The target was the Co-chaperone DjlA N-terminal domain-containing protein from bacteria.

Target sequence: MYLNLLNKDEQQNFLELARYSMGVNGEHKKEEEEILLGYKFECQLIEYKANRQDEIEKIIKILGASSKKVKKIILIEILGIFQADGEICNKETEFLNKLSQEFNIEEYEVKRIKRWVEAMKDIVQEGYELISK

Starting minibinder sequence: SDPLDDVLAFLAERFREVRGDMRKLYHLLAVSQGMASLLQNQMREARGAGDRAAYNRYERQYREIMALIEQIEDAL

A model of the two together, with the target as the first chain:
């Protein structure tokens, strides 16, 4: 959604983080693979392979040094992954809390971002219902 | 294999798996449209670079994703 506002290094690091986030609950979901493909299309990085998964803590620190705007974009997109097929599980919540702490984003802002992501999902669903029979 | 051909195969299989679910079909449509937009950009760049082999490959892939998009739309 907002990935075109990231530079190429930020986009590649984000794709590593997104891939890592999909594995947090121990499941592999095809809906999350579809979302990852969408990210790769938006960044025009379709051939990028997530080959730095063992360095994720370093990648999180690098992204955490980015502007607050960039860090908020990343949180919005990661929440989109966690909400792909339902409610956010406990392991995903723990990872989100770790990420927000590393990004130095306060709890009230994280709650606002979560509410916004949920509202966007609901609005899109209403739009689908509005155009259907 | 070509990475975009692998993606085409994945999206086509996803369509067969989810064709009975309207919410999942709309999501698949959005992802497929993203691929079509990427391919249009790649065709434009290949033409500007004079790379006819790449242009022809992207054009074939574009026709395939547009055919899949039509199938998804018909199922909605």
């Amino acid at each position: 959604m907002y990935l075109n506002l990231l530079n190429k290094d930020e986009q590649q690091n984000f794709l590593e983080l997104a891939r890592y986030s999909m594995g947090v609950n121990g499941e592999h979901k095809k809906e999350e693979e579809e979302i990852l493909l969408g990210y790769k299309f938006e960044c025009q990085l379709i051939e990028y392979k997530a080959n730095r998964q063992d360095e994720i803590e370093k990648i999180i620190k690098i992204l955490g040094a980015s502007s607050k705007k960039v860090k908020k974009i990343i949180l919005i997109e990661i929440l989109g992954i966690f909400q792909a097929d339902g409610e956010i599980c406990n392991k995903e919540t723990e990872f989100l809390n770790k990420l927000s702490q590393e990004f130095n984003i306060e709890e009230y802002e994280v709650k606002r971002i979560k509410r916004w992501v949920e509202a966007m999902k609901d609005i899109v669903q209403e739009g689908y219902e509005l155009i259907s029979k | 294999s070509d990475p975009l051909d692998d993606v085409l195969a994945f999206l086509a299989e996803r369509f067969r798996e989810v064709r009975g679910d309207m919410r999942k079909l709309y999501h698949l449509l959005a992802v497929s449209q993203g691929m079509a937009s990427l391919l249009q950009n790649q065709m434009r760049e290949a033409r500007g670079a004079g790379d006819r082999a790449a242009y022809n490959r992207y054009e074939r892939q574009y026709r395939e994703i547009m055919a899949l998009i039509e199938q998804i739309e018909d199922a909605l």

All structures and outcomes described here were computed rather than measured, so they are plausible but untested predictions.

The first variant, H27S, ranked about the same as the starting design, which remained the template, the best design so far and the base for each new mutation. H27, on the binder's second helix, lay against target E34 and formed a hydrogen bond with it. The much shorter serine had no consistent contact with the target. That hydrogen bond was apparently worth little, as often happens when water can satisfy both partners equally well.

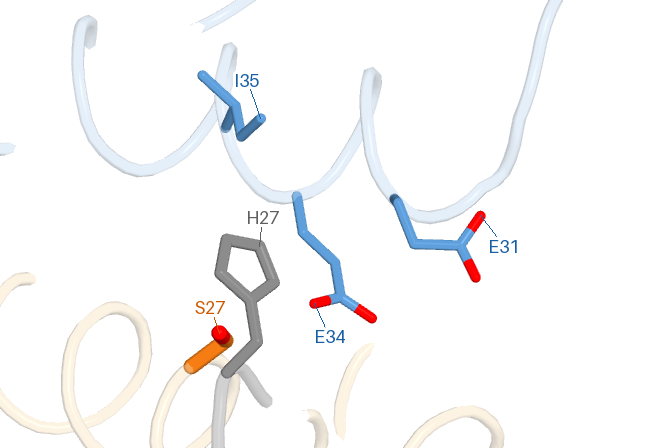
H27S is shown with the old side chain in gray, the new one in orange, and target residues E31, E34 and I35 in blue. In every panel, a dashed line is a polar contact in that particular model; the discussion ignores those that don't recur across predictions.

L28Y, one position along the same helix, ranked far worse. The leucine had only grazed target E34, yet with tyrosine in its place the binder could not be positioned reliably on the target. That faint contact says little about so large a drop. Possibly the site had room for a leucine but not for a longer, rigid aromatic side chain.

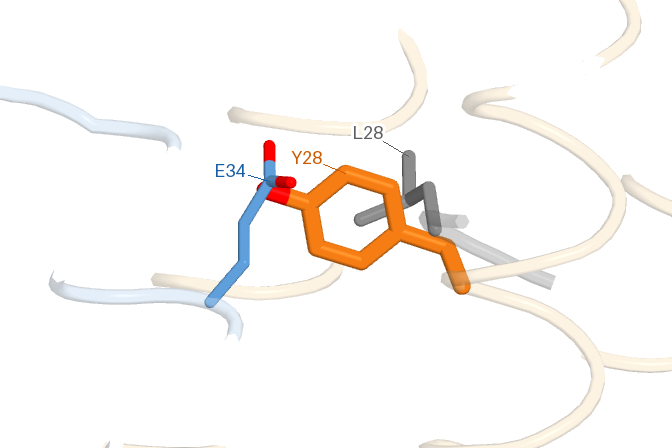
The L28Y site is seen beside target E34.

M22V left the ranking essentially unchanged, and the template was kept. Neither methionine nor valine at this second-helix position made lasting contact with the target, so exchanging a long, flexible side chain for a short, branched one had no obvious interaction to disturb.

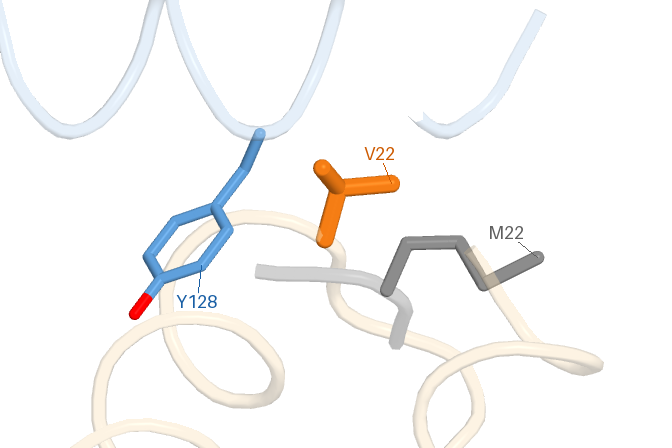
Binder mutation M22V is drawn with target Y128.

With R23N, the design again ranked about level with the template. The arginine, also on the second helix, had brushed target A84 and Q125, whereas the asparagine settled against Q125. A neutral amide is a reasonable neighbor for a glutamine, but the closer contact brought no clear advantage and the mutation was not retained.

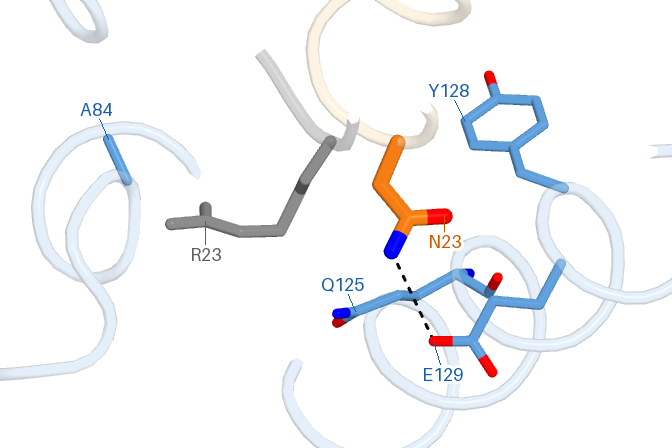
R23N appears with target A84, Q125, Y128 and E129.

R14G, on the binder's first helix, ranked much worse. The arginine had rested against target K30 and E34 and formed salt bridges with target E31 and E34. With glycine, no dependable binding arrangement emerged. Losing a positive charge beside two carboxylates was a likely cause, although glycine also tends to destabilize helices, and this variant alone could not separate the two effects.

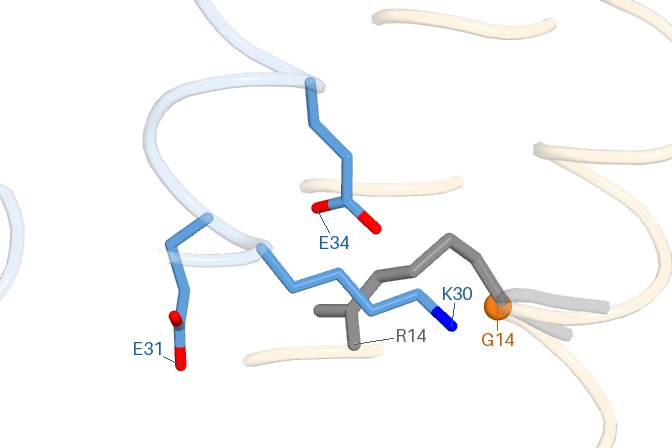
The view of R14G includes target K30, E31 and E34.

M22K made no appreciable difference to the ranking and was set aside. Like the methionine and valine tried there, lysine found no regular partner on the target. In this template, binder position 22 seemed to tolerate changes in both shape and charge, presumably because it contributed little to the interface.

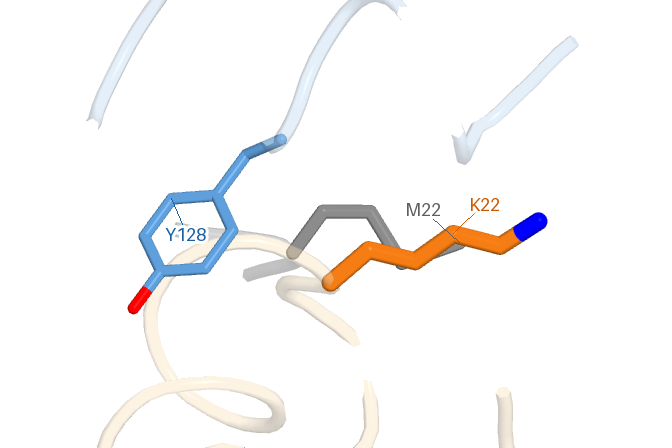
M22K is pictured together with target Y128.

The first-helix mutation L11V ranked worse than the template. Leucine had just reached target L37, and the shorter valine lost that contact. Two others disappeared as well: binder E17 no longer leaned on target K30, and binder V31 no longer met target F41. Since the losses involved both helices, L11 may have helped support the binding face despite making so little contact itself.

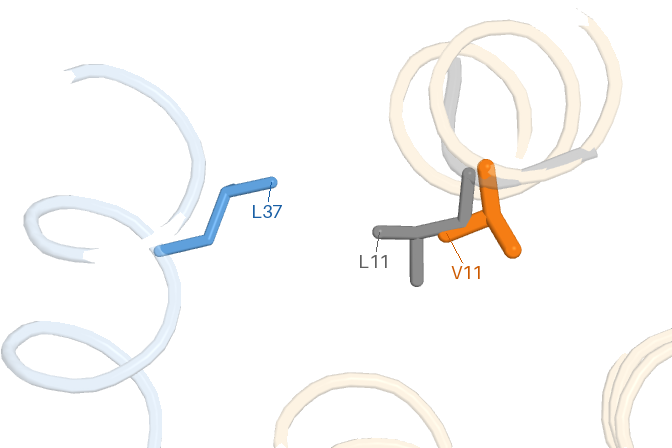
L11V is shown next to target L37.

R14W ranked far worse, leaving the starting design in place. Tryptophan could not reproduce the arginine's salt bridges to target E31 and E34, and the predicted placement of the binder became uncertain. Its indole offers plenty of surface but is rigid and uncharged, so bulk alone did not appear to be what this acidic patch needed.

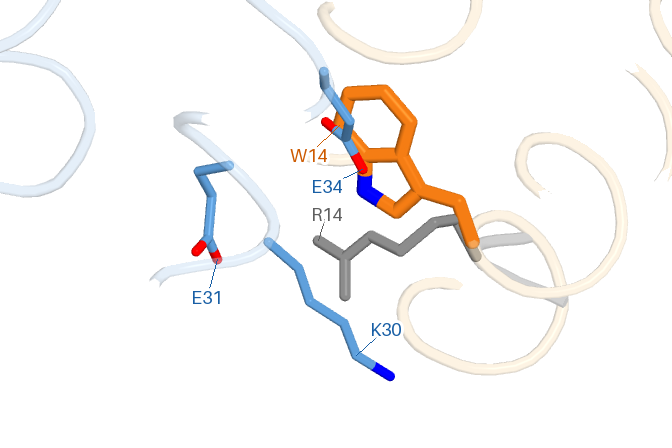
R14W is laid onto the template's pose, with target K30, E31 and E34 drawn.

P3I ranked better and became the new template. Near the start of the first helix, proline had sat against target E47, and isoleucine did the same. Elsewhere, binder H27 gained contact with target I35, while binder R14 lost its close packing with target E34 but kept the salt bridge. These shifts did not clearly explain the gain. Isoleucine may have offered a more useful hydrophobic surface, or removing the proline ring may have let the end of the helix settle differently.

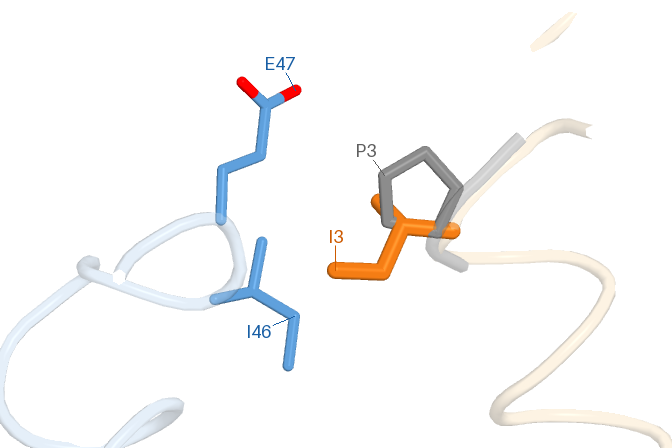
P3I is displayed alongside target I46 and E47.

On that template, R14E ranked far worse. The arginine had been lying along target K30 and pairing with target E34, and the glutamate variant gave no trustworthy model of the complex. Reversing the charge probably turned attraction to target E34 into repulsion, which the nearby lysine did not seem to offset.

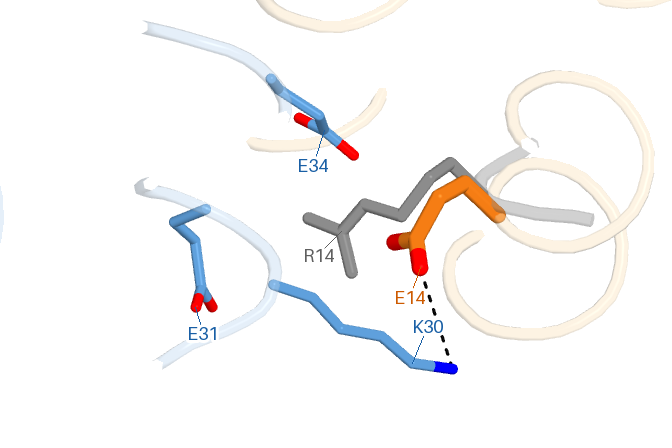
Target K30, E31 and E34 are drawn around the R14E site.

R14M also ranked much worse than the template. Methionine preserved the contact with target K30 but could not form the salt bridge to target E34. Binder R23 lost contact with target Y128 and came near the similarly charged target K121, while a backbone hydrogen bond appeared between binder L28 and target E34. Methionine is long, flexible and comfortable in a helix, so it mimics much of arginine apart from the charged tip. Together with the glycine, tryptophan and glutamate variants, it pointed to that tip as the important feature.

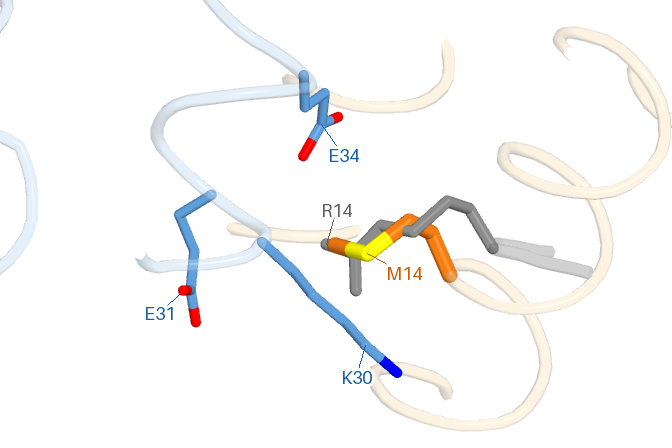
This close-up shows R14M with target K30, E31 and E34.

A large drop in rank followed V31H. This second-helix valine had nestled against target G38 and F41, and with histidine the binder had no well-defined position on the target. A glycine leaves a shallow hollow on the surface of a helix, which suits a compact hydrophobic partner. Histidine was probably too large, too polar or both for so close an approach.

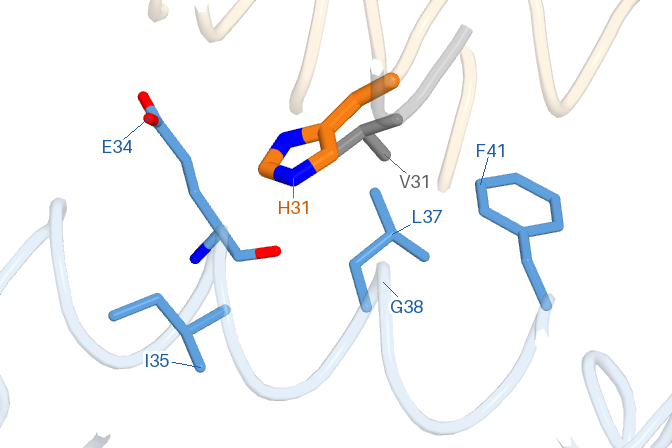
V31H is viewed against target E34, I35, L37, G38 and F41.

Q42R ranked better, making P3I+Q42R the template. The glutamine, farther along the second helix, had not engaged the target consistently, whereas arginine formed a salt bridge with E47 in a target loop. Binder R14 also picked up a contact with target E31. The added reach and positive charge plausibly secured this end of the interface, much as R14 did near the other.

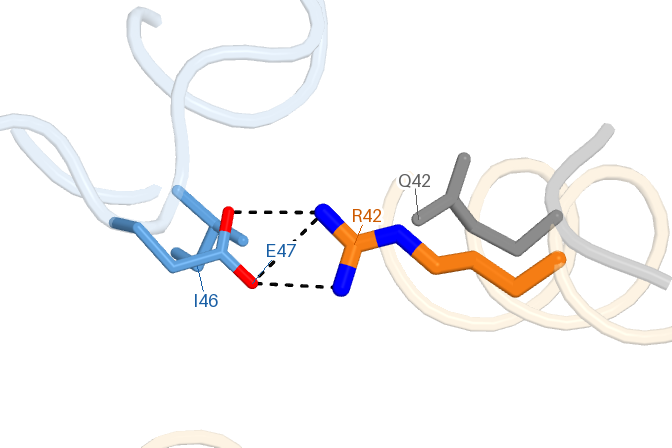
Q42R is shown with the target loop residues I46 and E47.

The M35D variant ranked far worse. Methionine, on the second helix, had lain against target F41, and with aspartate the complex could no longer be modelled with confidence. A flexible, sulfur-containing side chain fits well against an aromatic ring. Aspartate is short, charged and costly to strip of water, which likely made it a poor match for this hydrophobic spot.

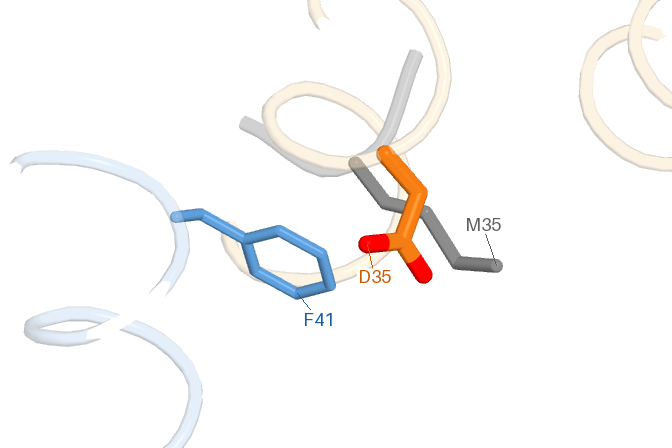
M35D is superimposed on the template's pose, beside target F41.

Y26I ranked better and was carried forward with P3I+Q42R. The tyrosine, on the second helix, had contacted target Y128 and I131, while isoleucine kept Y128 and exchanged I131 for Q125. Binder I3 now reached target I46 and binder M22 reached target E129, although binder R23 came close to the positive charge of target K121. The smaller side chain may have let the binder seat more snugly against the target's C-terminal helix, outweighing any repulsion.

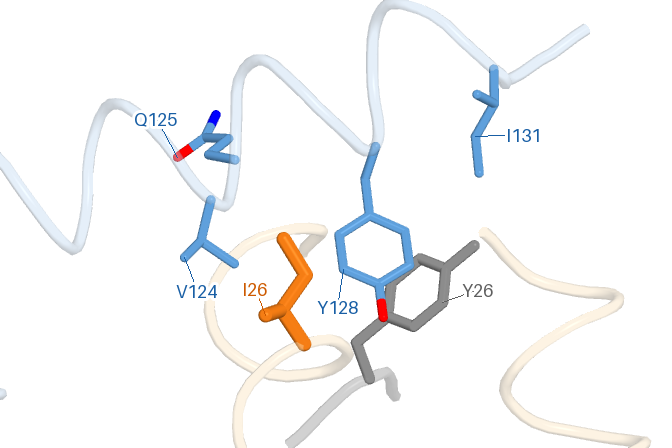
Y26I appears with target V124, Q125, Y128 and I131.

H27R ranked on a par with the template and was not adopted. Arginine maintained the histidine's contact with target I35 but gave up both the packing and the hydrogen bond with target E34, while binder L28 gained a backbone hydrogen bond with that glutamate. No salt bridge formed, so placing an arginine near an acidic residue was not enough in itself. As with serine, the histidine's hydrogen bond looked dispensable.

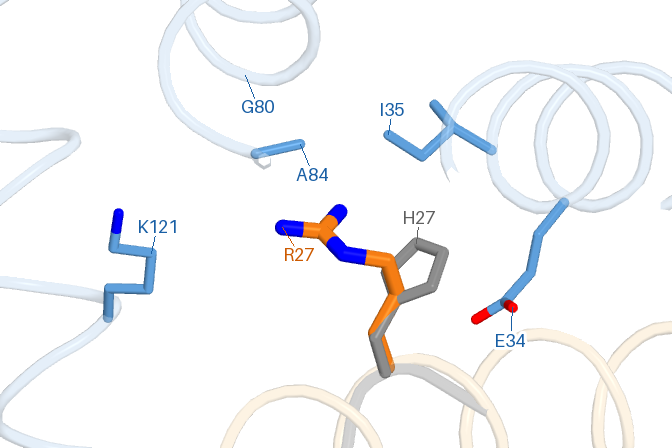
H27R is drawn among target E34, I35, G80, A84 and K121.

The best design overall was P3I+Y26I+Q42R, which ranked far better than the start and had a confidently predicted interface.

Final minibinder sequence: SDILDDVLAFLAERFREVRGDMRKLIHLLAVSQGMASLLQNRMREARGAGDRAAYNRYERQYREIMALIEQIEDAL

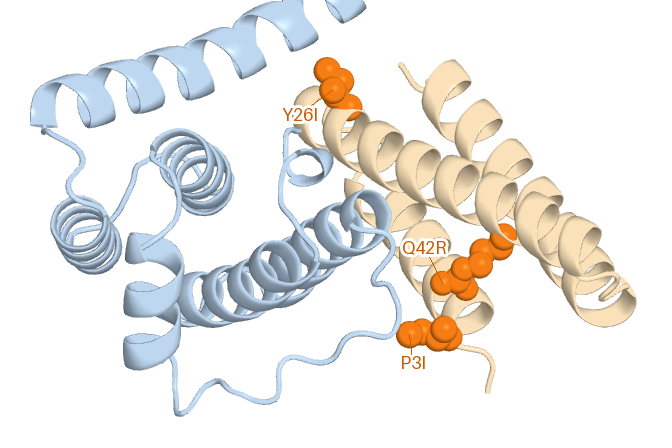
The whole final complex is shown with the target in pale blue, the binder in pale orange, and the side chains changed by P3I+Y26I+Q42R as orange spheres.

Taken together, the predictions favored a binder with a closely fitted hydrophobic center and a positive charge on either side of it. In the center, binder V31 covered target L37, G38 and F41, and binder M35 also met target F41. A compact nonpolar residue at 31 and a flexible nonpolar one at 35 were strongly preferred to the histidine and aspartate tried there. Binder L4, V7, F10 and L38 extended this surface over target L37, F41 and I46, though they were never varied. On the flanks, the predictions favored arginine at binder position 14, paired with target E34, and at 42, paired with target E47. Every replacement tried for R14 ranked far worse, whether small, aromatic, flexible or acidic.

Around that core, isoleucine was preferred to proline at binder position 3, beside target I46, and to tyrosine at 26, against target Q125 and Y128. Binder positions 22, 23 and 27 tolerated the substitutions tried, although 22 and 23 were varied only in the starting design and made more contact in the final one. Sparse contact did not guarantee such freedom, since leucine was favored at both 11 and 28. For predicted binding, the changes to avoid were removing the positive charge at 14, putting polar or charged groups against target F41, shortening the side chain at 11 and introducing a bulky ring at 28.